# Side-chain swaps in an antibody Fv modelled against a carrier domain-containing protein

The starting design is an antibody Fv that sits against a carrier domain-containing protein, mainly through its CDR-H2 loop. Residues are numbered sequentially along each chain.

Target sequence: MNDLEKELAALMIGELNLEDIQLDALTADTPLYGEGFGLDSIDILEVALLISKKYGFELRSGDPDNQKIFASLGSLAAYVAEHRTR

Starting design: VH: EVQLVQSGAEVKKPGSSVKVSCKASGGDFSRHPISWVRQAPGQGLEWMGAIFPVLYLINYAQKFQGRVTITADESTSTAYMELSSLRSEDTAVYYCARDVDPDYNIGYWGQGTLVTVSS VL: NFMLTQPHSVSESPGKTVTISCTRSSGSFDDKYVQWYQQRPGSAPTTVIYEANKRPSGVPDRFSGSIDSSSNSASLTISGLKTEDEADYYCQSLDKKTQRAIFGGGTKLTVL

A model of the two together, with the target as the first chain:
Amino acid sequence: MNDLEKELAALMIGELNLEDIQLDALTADTPLYGEGFGLDSIDILEVALLISKKYGFELRSGDPDNQKIFASLGSLAAYVAEHRTR
Amino acid sequence: EVQLVQSGAEVKKPGSSVKVSCKASGGDFSRHPISWVRQAPGQGLEWMGAIFPVLYLINYAQKFQGRVTITADESTSTAYMELSSLRSEDTAVYYCARDVDPDYNIGYWGQGTLVTVSS
Amino acid sequence: NFMLTQPHSVSESPGKTVTISCTRSSGSFDDKYVQWYQQRPGSAPTTVIYEANKRPSGVPDRFSGSIDSSSNSASLTISGLKTEDEADYYCQSLDKKTQRAIFGGGTKLTVL
């Protein structure tokens, strides 16, 4: 995992109190949804809003591309790296 | 205050497709998952899938994987369910619902859409 | 995925109390993801219990819900039964790992 992926994983684990997730077991391919981080839809929205505020970009509500963005730790990190303003 | 209004009843031939709409009013459409649930005559409720519009997260029941397509349009506050390769056993009332989101005290169901598949 | 099993039918007299069970086949219930729906003939379902034990506005307090971890079951309890309570009742939960809703098979309540 690159530095941003590690940062995002730690943020999600801390903010959502994911006590069963160990940072050193994660990869860029780890899904946010279902079997990876085990997030439900509301959890992912909370992450999305938090990350949008922290890194200074706007979430594109209702965009079908969001499925790809929020698919995995790596896809989320790549999007943040490309669109962050802070 | 939330209302879910579905498109009208349809009669379809086997092998065709149907697309049912569900227009939401009186709420924040984007931040609530919309489920699709069907009920064949004399049978129980069967969950088909759901969409979370803001993130466009879509989940399908395993039984319908490959035949069902669920979409949403925030600009019209409307969700859609399309079921392809229709068979007679797909004859059912199809409901949209916003009661699979436990963070909100809302149990809203659309009025239902009867889809009849007959030759 | 897990399954939710309900009795096919229950019956009881007006003024009495009935309990409808919903047994989960594997894993434990999470209160956040337990709903109960009432469906009268010819009508859309309506929510009578959400988050295991909460009532939507307009649902009488004679409707209550609970979870029993020892039997891994959820229950809908209706006290002071009225003839208008005669309906089909469905429990529903969420498989959080797959984000799939799971419905019970339904229970027909007859008020005799």

Heavy-chain Phe52, Val54, Leu55 and Leu57 cover a largely hydrophobic patch around target Ile44, Leu45, Leu59 and Phe70, while heavy-chain Tyr56 rests on target Pro64. At a more polar edge, light-chain Tyr33 hydrogen-bonds to target Asp40, and light-chain Gln99 lies against target Tyr33 and Asp40. All structures and binding changes described here are computed predictions, not measurements.

1. With heavy-chain Leu55→Val applied, predicted binding is reduced relative to the starting design. Leucine reaches target Ile44, Leu45, Leu59 and Phe70, whereas valine keeps only Ile44 and Phe70. The shorter side chain probably underfills this hydrophobic site, and leucine stays.

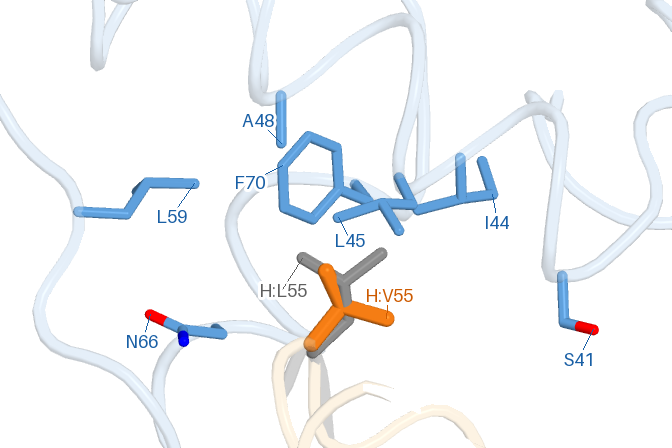
Heavy-chain Leu55→Val near target Ile44, Leu45, Leu59 and Phe70, with the old side chain gray, the new one orange and target residues blue. In every panel, a dashed line is a polar contact in that particular model; the description keeps to bonds found in a majority of the models.

2. The next variant carries heavy-chain Pro102→Lys, and its computed affinity rises above that of the starting design. Proline has no stable target contact; lysine grazes target Asp40 and Ile42, and neighbouring heavy-chain Asp103 now settles against Asp40. The added positive charge may ease the approach of these two carboxylates. This variant becomes the best design so far.

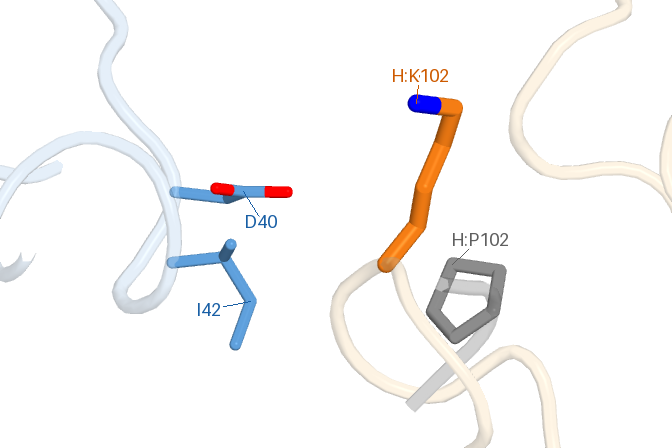
Heavy-chain Pro102→Lys beside target Asp40 and Ile42.

3. With heavy-chain Arg31→Lys and light-chain Gln99→Gly, the variant's predicted affinity decreases sharply. Beforehand, the arginine lies against target Leu45 and the glutamine against target Tyr33 and Asp40; afterwards, the antibody cannot be placed reliably. Glycine removes a contacting side chain and may loosen CDR-L3, but either swap could be responsible. Neither is kept.

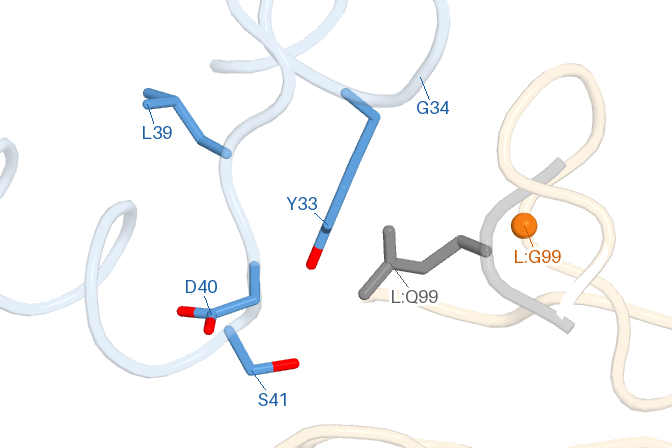
Light-chain Gln99→Gly near target Tyr33, Leu39 and Asp40.

4. The variant pairing heavy-chain Asn59→Tyr with light-chain Tyr33→Asn is expected to bind worse than the best design so far. Heavy-chain position 59 trades its packing and hydrogen bond with target Tyr33 for a hydrogen bond to target Ser41. The light-chain asparagine, presumably too short, loses the bond to target Asp40. Either loss may matter, and both swaps are dropped.

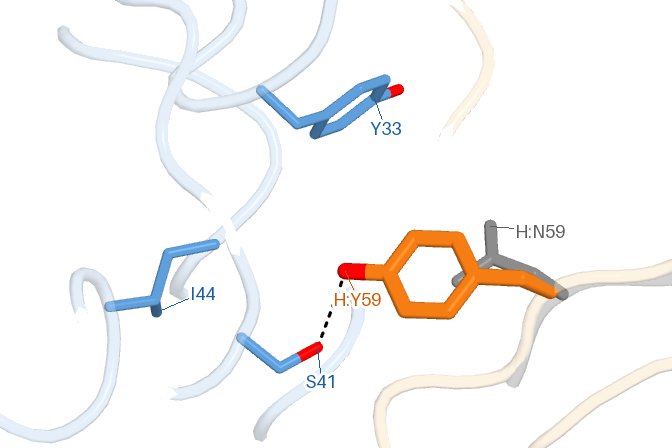
Heavy-chain Asn59→Tyr near target Tyr33, Ser41 and Ile44.

5. If we introduce heavy-chain Val100→Ile and light-chain Lys96→Ser, modelled binding holds about steady. Neither valine nor isoleucine engages the target consistently, and serine, like lysine, only brushes target Gly34, Glu35 and Gly38. New contacts elsewhere, including a backbone hydrogen bond between light-chain Lys97 and target Glu35, bring no evident benefit. The pair is not adopted.

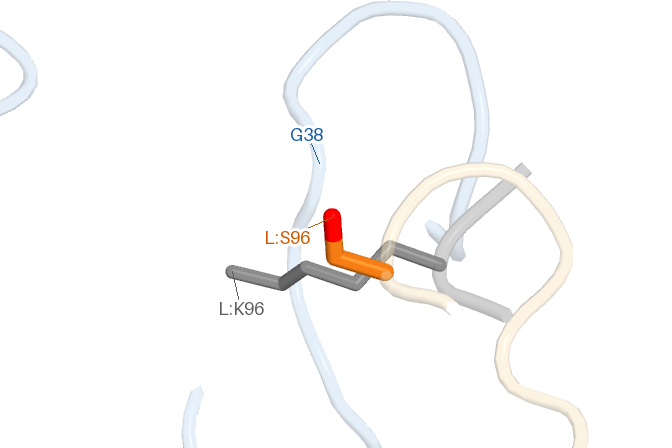
Light-chain Lys96→Ser beside target Gly38.

6. Heavy-chain Val54→Gln, Tyr56→Val and Leu57→Gln come with light-chain Gln99→Val, and the predicted consequence for complex formation is a large loss. The original heavy-chain residues cover target Leu45, Pro64 and Ile44, among others, but the variant finds no dependable binding mode. Polar amides plausibly suit this surface poorly, although the four effects cannot be separated. All are discarded.

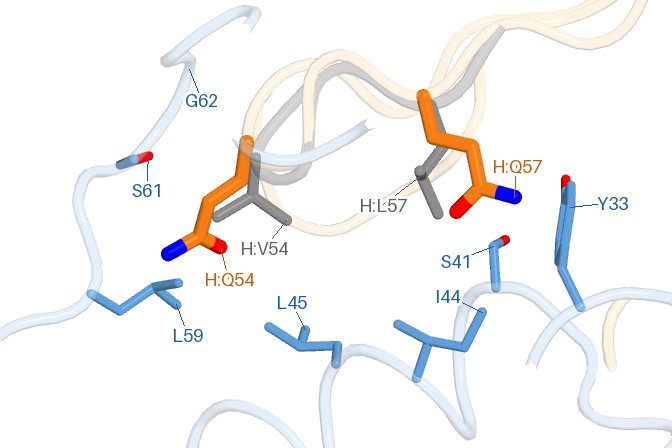
Heavy-chain Val54→Gln and Leu57→Gln, laid onto the earlier pose near target Ile44, Leu45 and Ser61.

7. With heavy-chain Phe52→Gln, Leu55→Gln and Asp103→Ile and light-chain Gln99→Leu applied, predicted binding is greatly reduced. In the best design so far, the phenylalanine and leucine both touch target Leu45, while the aspartate hydrogen-bonds to target Asp40 and Ser41. No trustworthy complex emerges, perhaps because the swaps put polar groups on hydrophobic surface and hydrocarbon at the polar edge. None is retained.

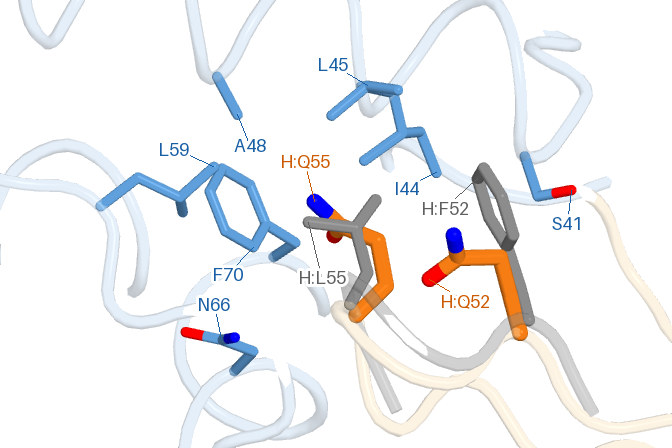
Heavy-chain Leu55→Gln and Phe52→Gln, laid onto the earlier pose near target Ser41, Ile44, Leu45 and Phe70.

8. This variant carries heavy-chain Tyr56→Gln and Asp103→Ile with light-chain Tyr33→Lys and Lys96→His; computed affinity falls below that of the best design so far. The glutamine still reaches target Pro64, the new lysine forms a salt bridge with target Asp40, and the histidine makes no lasting contact. Isoleucine touches Asp40 but cannot reproduce the aspartate's hydrogen bonds, a loss that may outweigh the salt bridge. The variant is set aside.

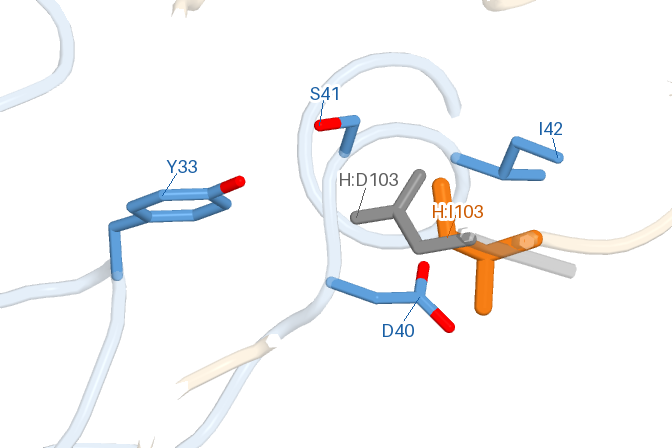
Heavy-chain Asp103→Ile near target Asp40, Ser41 and Ile42.

9. With heavy-chain Ile58→Thr and Asp101→Tyr and light-chain Leu94→Val and Gln99→Met, the variant's predicted affinity increases. Where isoleucine only grazes target Gln67, threonine hydrogen-bonds to it through both backbone and hydroxyl. Methionine keeps the contacts with target Tyr33 and Asp40 and adds Gly34, while the other two positions have little or no contact. Elsewhere, heavy-chain Lys102 gains a salt bridge to target Asp40, and heavy-chain Asp103 and Tyr104 replace Asn59 as hydrogen-bond partners of target Tyr33. No swap can be credited alone, and all four are carried forward.

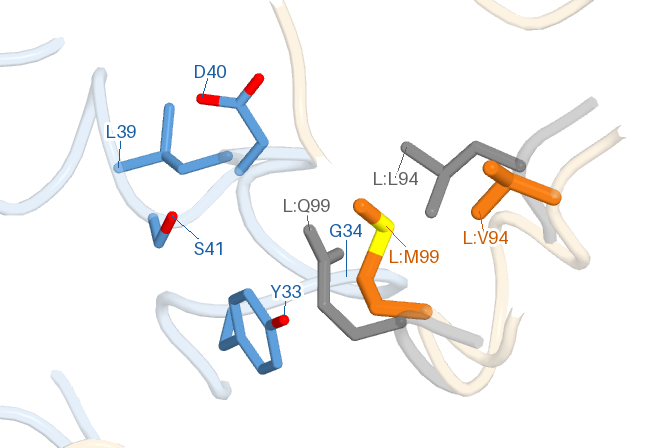
Light-chain Gln99→Met and Leu94→Val with target Tyr33, Gly34 and Asp40.

10. The variant with heavy-chain Tyr56→Ser and light-chain Met99→Tyr is expected to bind worse. Serine gives up packing on target Pro64 for hydrogen bonds to the backbone of target Gly62 and Asp63, and the new tyrosine extends to target Gly38 and Leu39. These additions may not repay the lost ring contact or the bonds from heavy-chain Thr58 to target Gln67, which also disappear. Neither swap is kept.

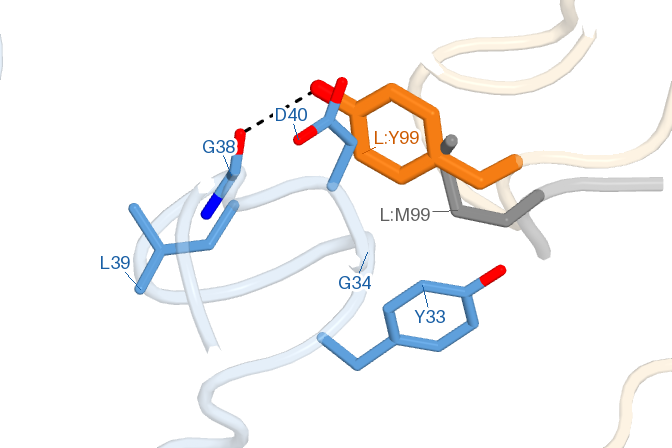
Light-chain Met99→Tyr near target Tyr33, Gly38, Leu39 and Asp40.

11. If we introduce heavy-chain Tyr56→Gly, Thr58→Tyr, Asp103→Tyr and Tyr104→Met, we see looser predicted binding. Glycine leaves target Pro64, and the tyrosine at position 58 keeps the backbone hydrogen bond to target Gln67 but not the side-chain one. Both CDR-H3 positions disengage, giving up hydrogen bonds to target Tyr33 and Ser41. The cost may be spread over both loops, and the best design so far stands.

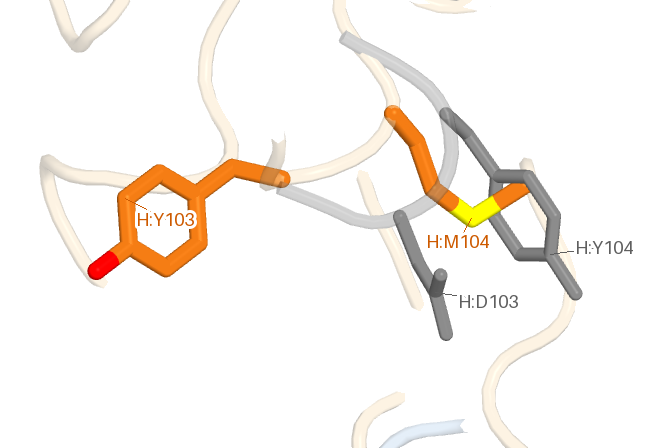
Heavy-chain Asp103→Tyr and Tyr104→Met, with the old binder laid onto the new pose and no target residue close enough to draw.

12. For heavy-chain Ser30→Gly with Asp103→Thr, the computed effect on complex formation is a loss. Threonine hydrogen-bonds to target Asp40 and removes the pairing of like charges, but it lacks aspartate's bonds to the side chain and backbone of target Ser41. Since the replaced serine only brushes target Ser61, those bonds are the likelier explanation, though glycine's flexibility could contribute. Both swaps are dropped.

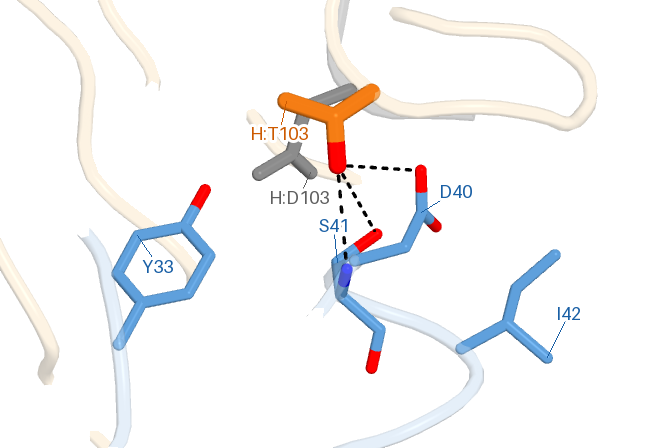
Heavy-chain Asp103→Thr near target Tyr33, Asp40 and Ser41.

13. With heavy-chain Thr58→Ser applied, predicted binding is roughly maintained. Serine merely skims target Gln67, without threonine's hydrogen bonds. This suggests that those bonds contribute little alone, and it weakens them as an explanation for variants 9 and 10. Threonine stays.

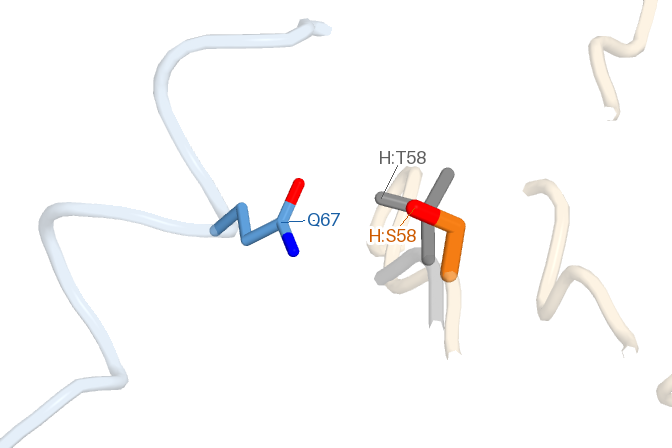
Heavy-chain Thr58→Ser beside target Gln67.

14. This variant carries heavy-chain Tyr56→Lys and Asp103→Tyr; modelled affinity falls far below that of the best design so far. The swaps remove the ring lying on target Pro64 and the carboxylate bonded to target Tyr33 and Ser41. Losing both may unseat the antibody, but its placement is too uncertain to assign new contacts. The variant is discarded.

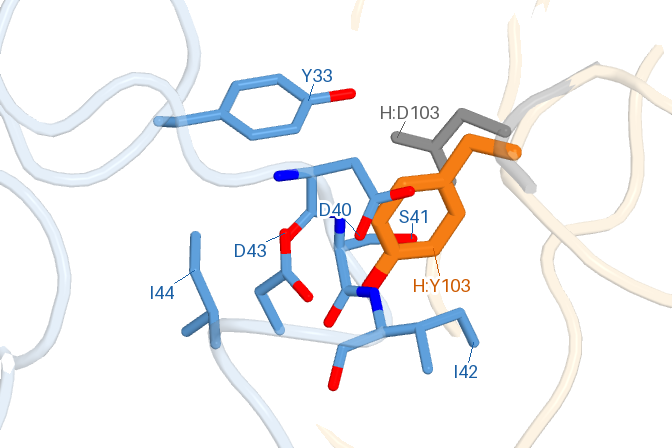
Heavy-chain Asp103→Tyr, laid onto the earlier pose near target Tyr33, Asp40 and Ser41.

15. With heavy-chain Pro33→Gln and Val100→Ile, the variant's predicted affinity increases. Proline lightly touches target Ser41 and Ile42, glutamine lightly touches target Tyr33 and Ser41, and position 100 still has no stable partner, so direct contacts do not explain the gain. A subtle repositioning is possible, since heavy-chain Leu55 gains a backbone hydrogen bond with target Gln67 and heavy-chain Glu74 meets target Gly62. The isoleucine also appears in neutral variant 5, which hints at the glutamine without isolating it. Both swaps are carried forward.

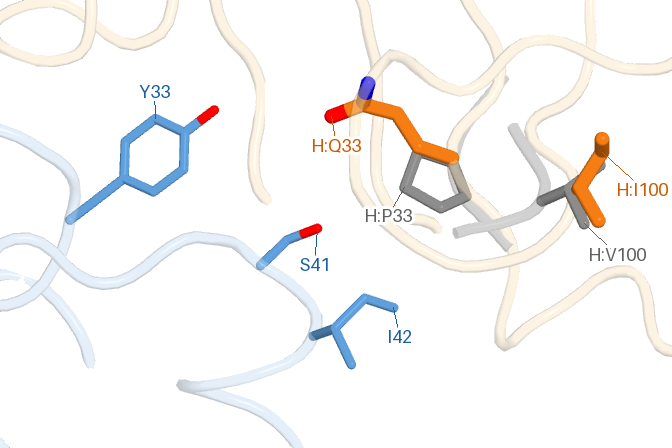
Heavy-chain Pro33→Gln and Val100→Ile with target Tyr33, Ser41 and Ile42.

16. The heavy-chain Leu55→Tyr variant is expected to bind far worse. Tyrosine retains leucine's partners and adds target Ala48 and Asn66, but heavy-chain Phe52, Val54 and Asn59 lose their packing on target Ile42, Leu45 and Tyr33, respectively. The larger, more polar ring may wedge its neighbours away. Together with variant 1, this suggests a site fitted to leucine's size, and leucine stays.

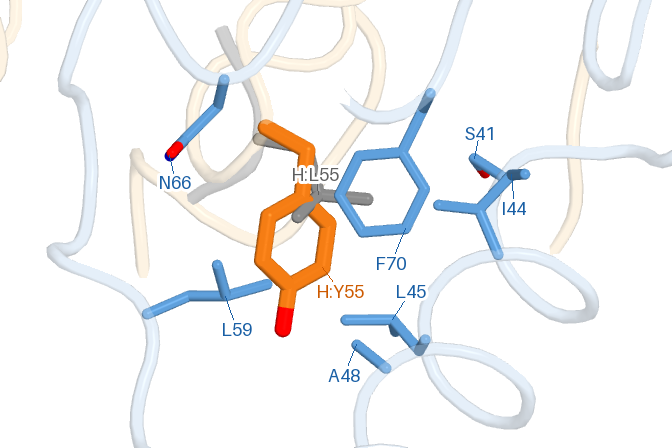
Heavy-chain Leu55→Tyr near target Ile44, Leu45, Ala48, Leu59, Asn66 and Phe70.

The best design overall is variant 15, which has a confidently modelled interface and is predicted to bind far better than the start. It carries heavy-chain Pro33→Gln, Ile58→Thr, Val100→Ile, Asp101→Tyr and Pro102→Lys, with light-chain Leu94→Val and Gln99→Met.

Final design: VH: EVQLVQSGAEVKKPGSSVKVSCKASGGDFSRHQISWVRQAPGQGLEWMGAIFPVLYLTNYAQKFQGRVTITADESTSTAYMELSSLRSEDTAVYYCARDIYKDYNIGYWGQGTLVTVSS VL: NFMLTQPHSVSESPGKTVTISCTRSSGSFDDKYVQWYQQRPGSAPTTVIYEANKRPSGVPDRFSGSIDSSSNSASLTISGLKTEDEADYYCQSVDKKTMRAIFGGGTKLTVL

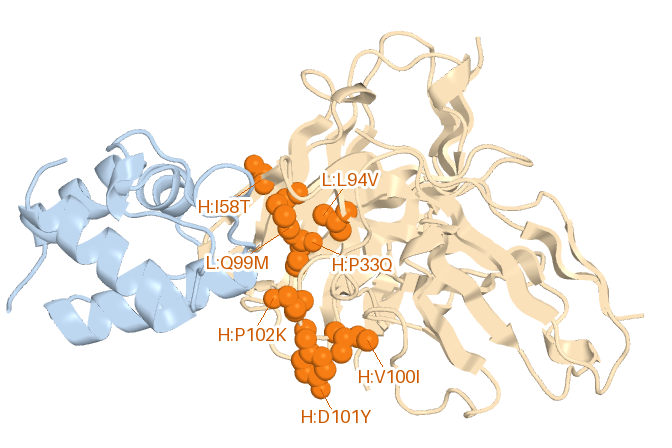
The whole final complex, with the target pale blue, the binder pale orange and side chains that differ from the start as orange spheres.

Against this target, the predictions favor a hydrophobic CDR-H2 over target Ile44, Leu45, Leu59 and Phe70. The clearest preference is for leucine at heavy-chain position 55, where both smaller valine and larger tyrosine fare worse as single swaps. Heavy-chain Phe52, Val54 and Leu57 surround it, and Tyr56 supplies a ring for target Pro64, although the evidence for these comes only from combined swaps.

At the polar edge, the predictions favor lysine at heavy-chain position 102 beside target Asp40, and aspartate at 103 to hydrogen-bond with target Ser41. Every variant replacing that aspartate fares worse, though always with other swaps present. Light-chain Tyr33 offers a hydroxyl to target Asp40, and the flexible light-chain Met99 lies against target Tyr33. The changes to avoid are polar substitutions over the hydrophobic patch, removal of the aspartate merely because it neighbours a like charge, and added bulk that wins contacts at the expense of neighbouring residues.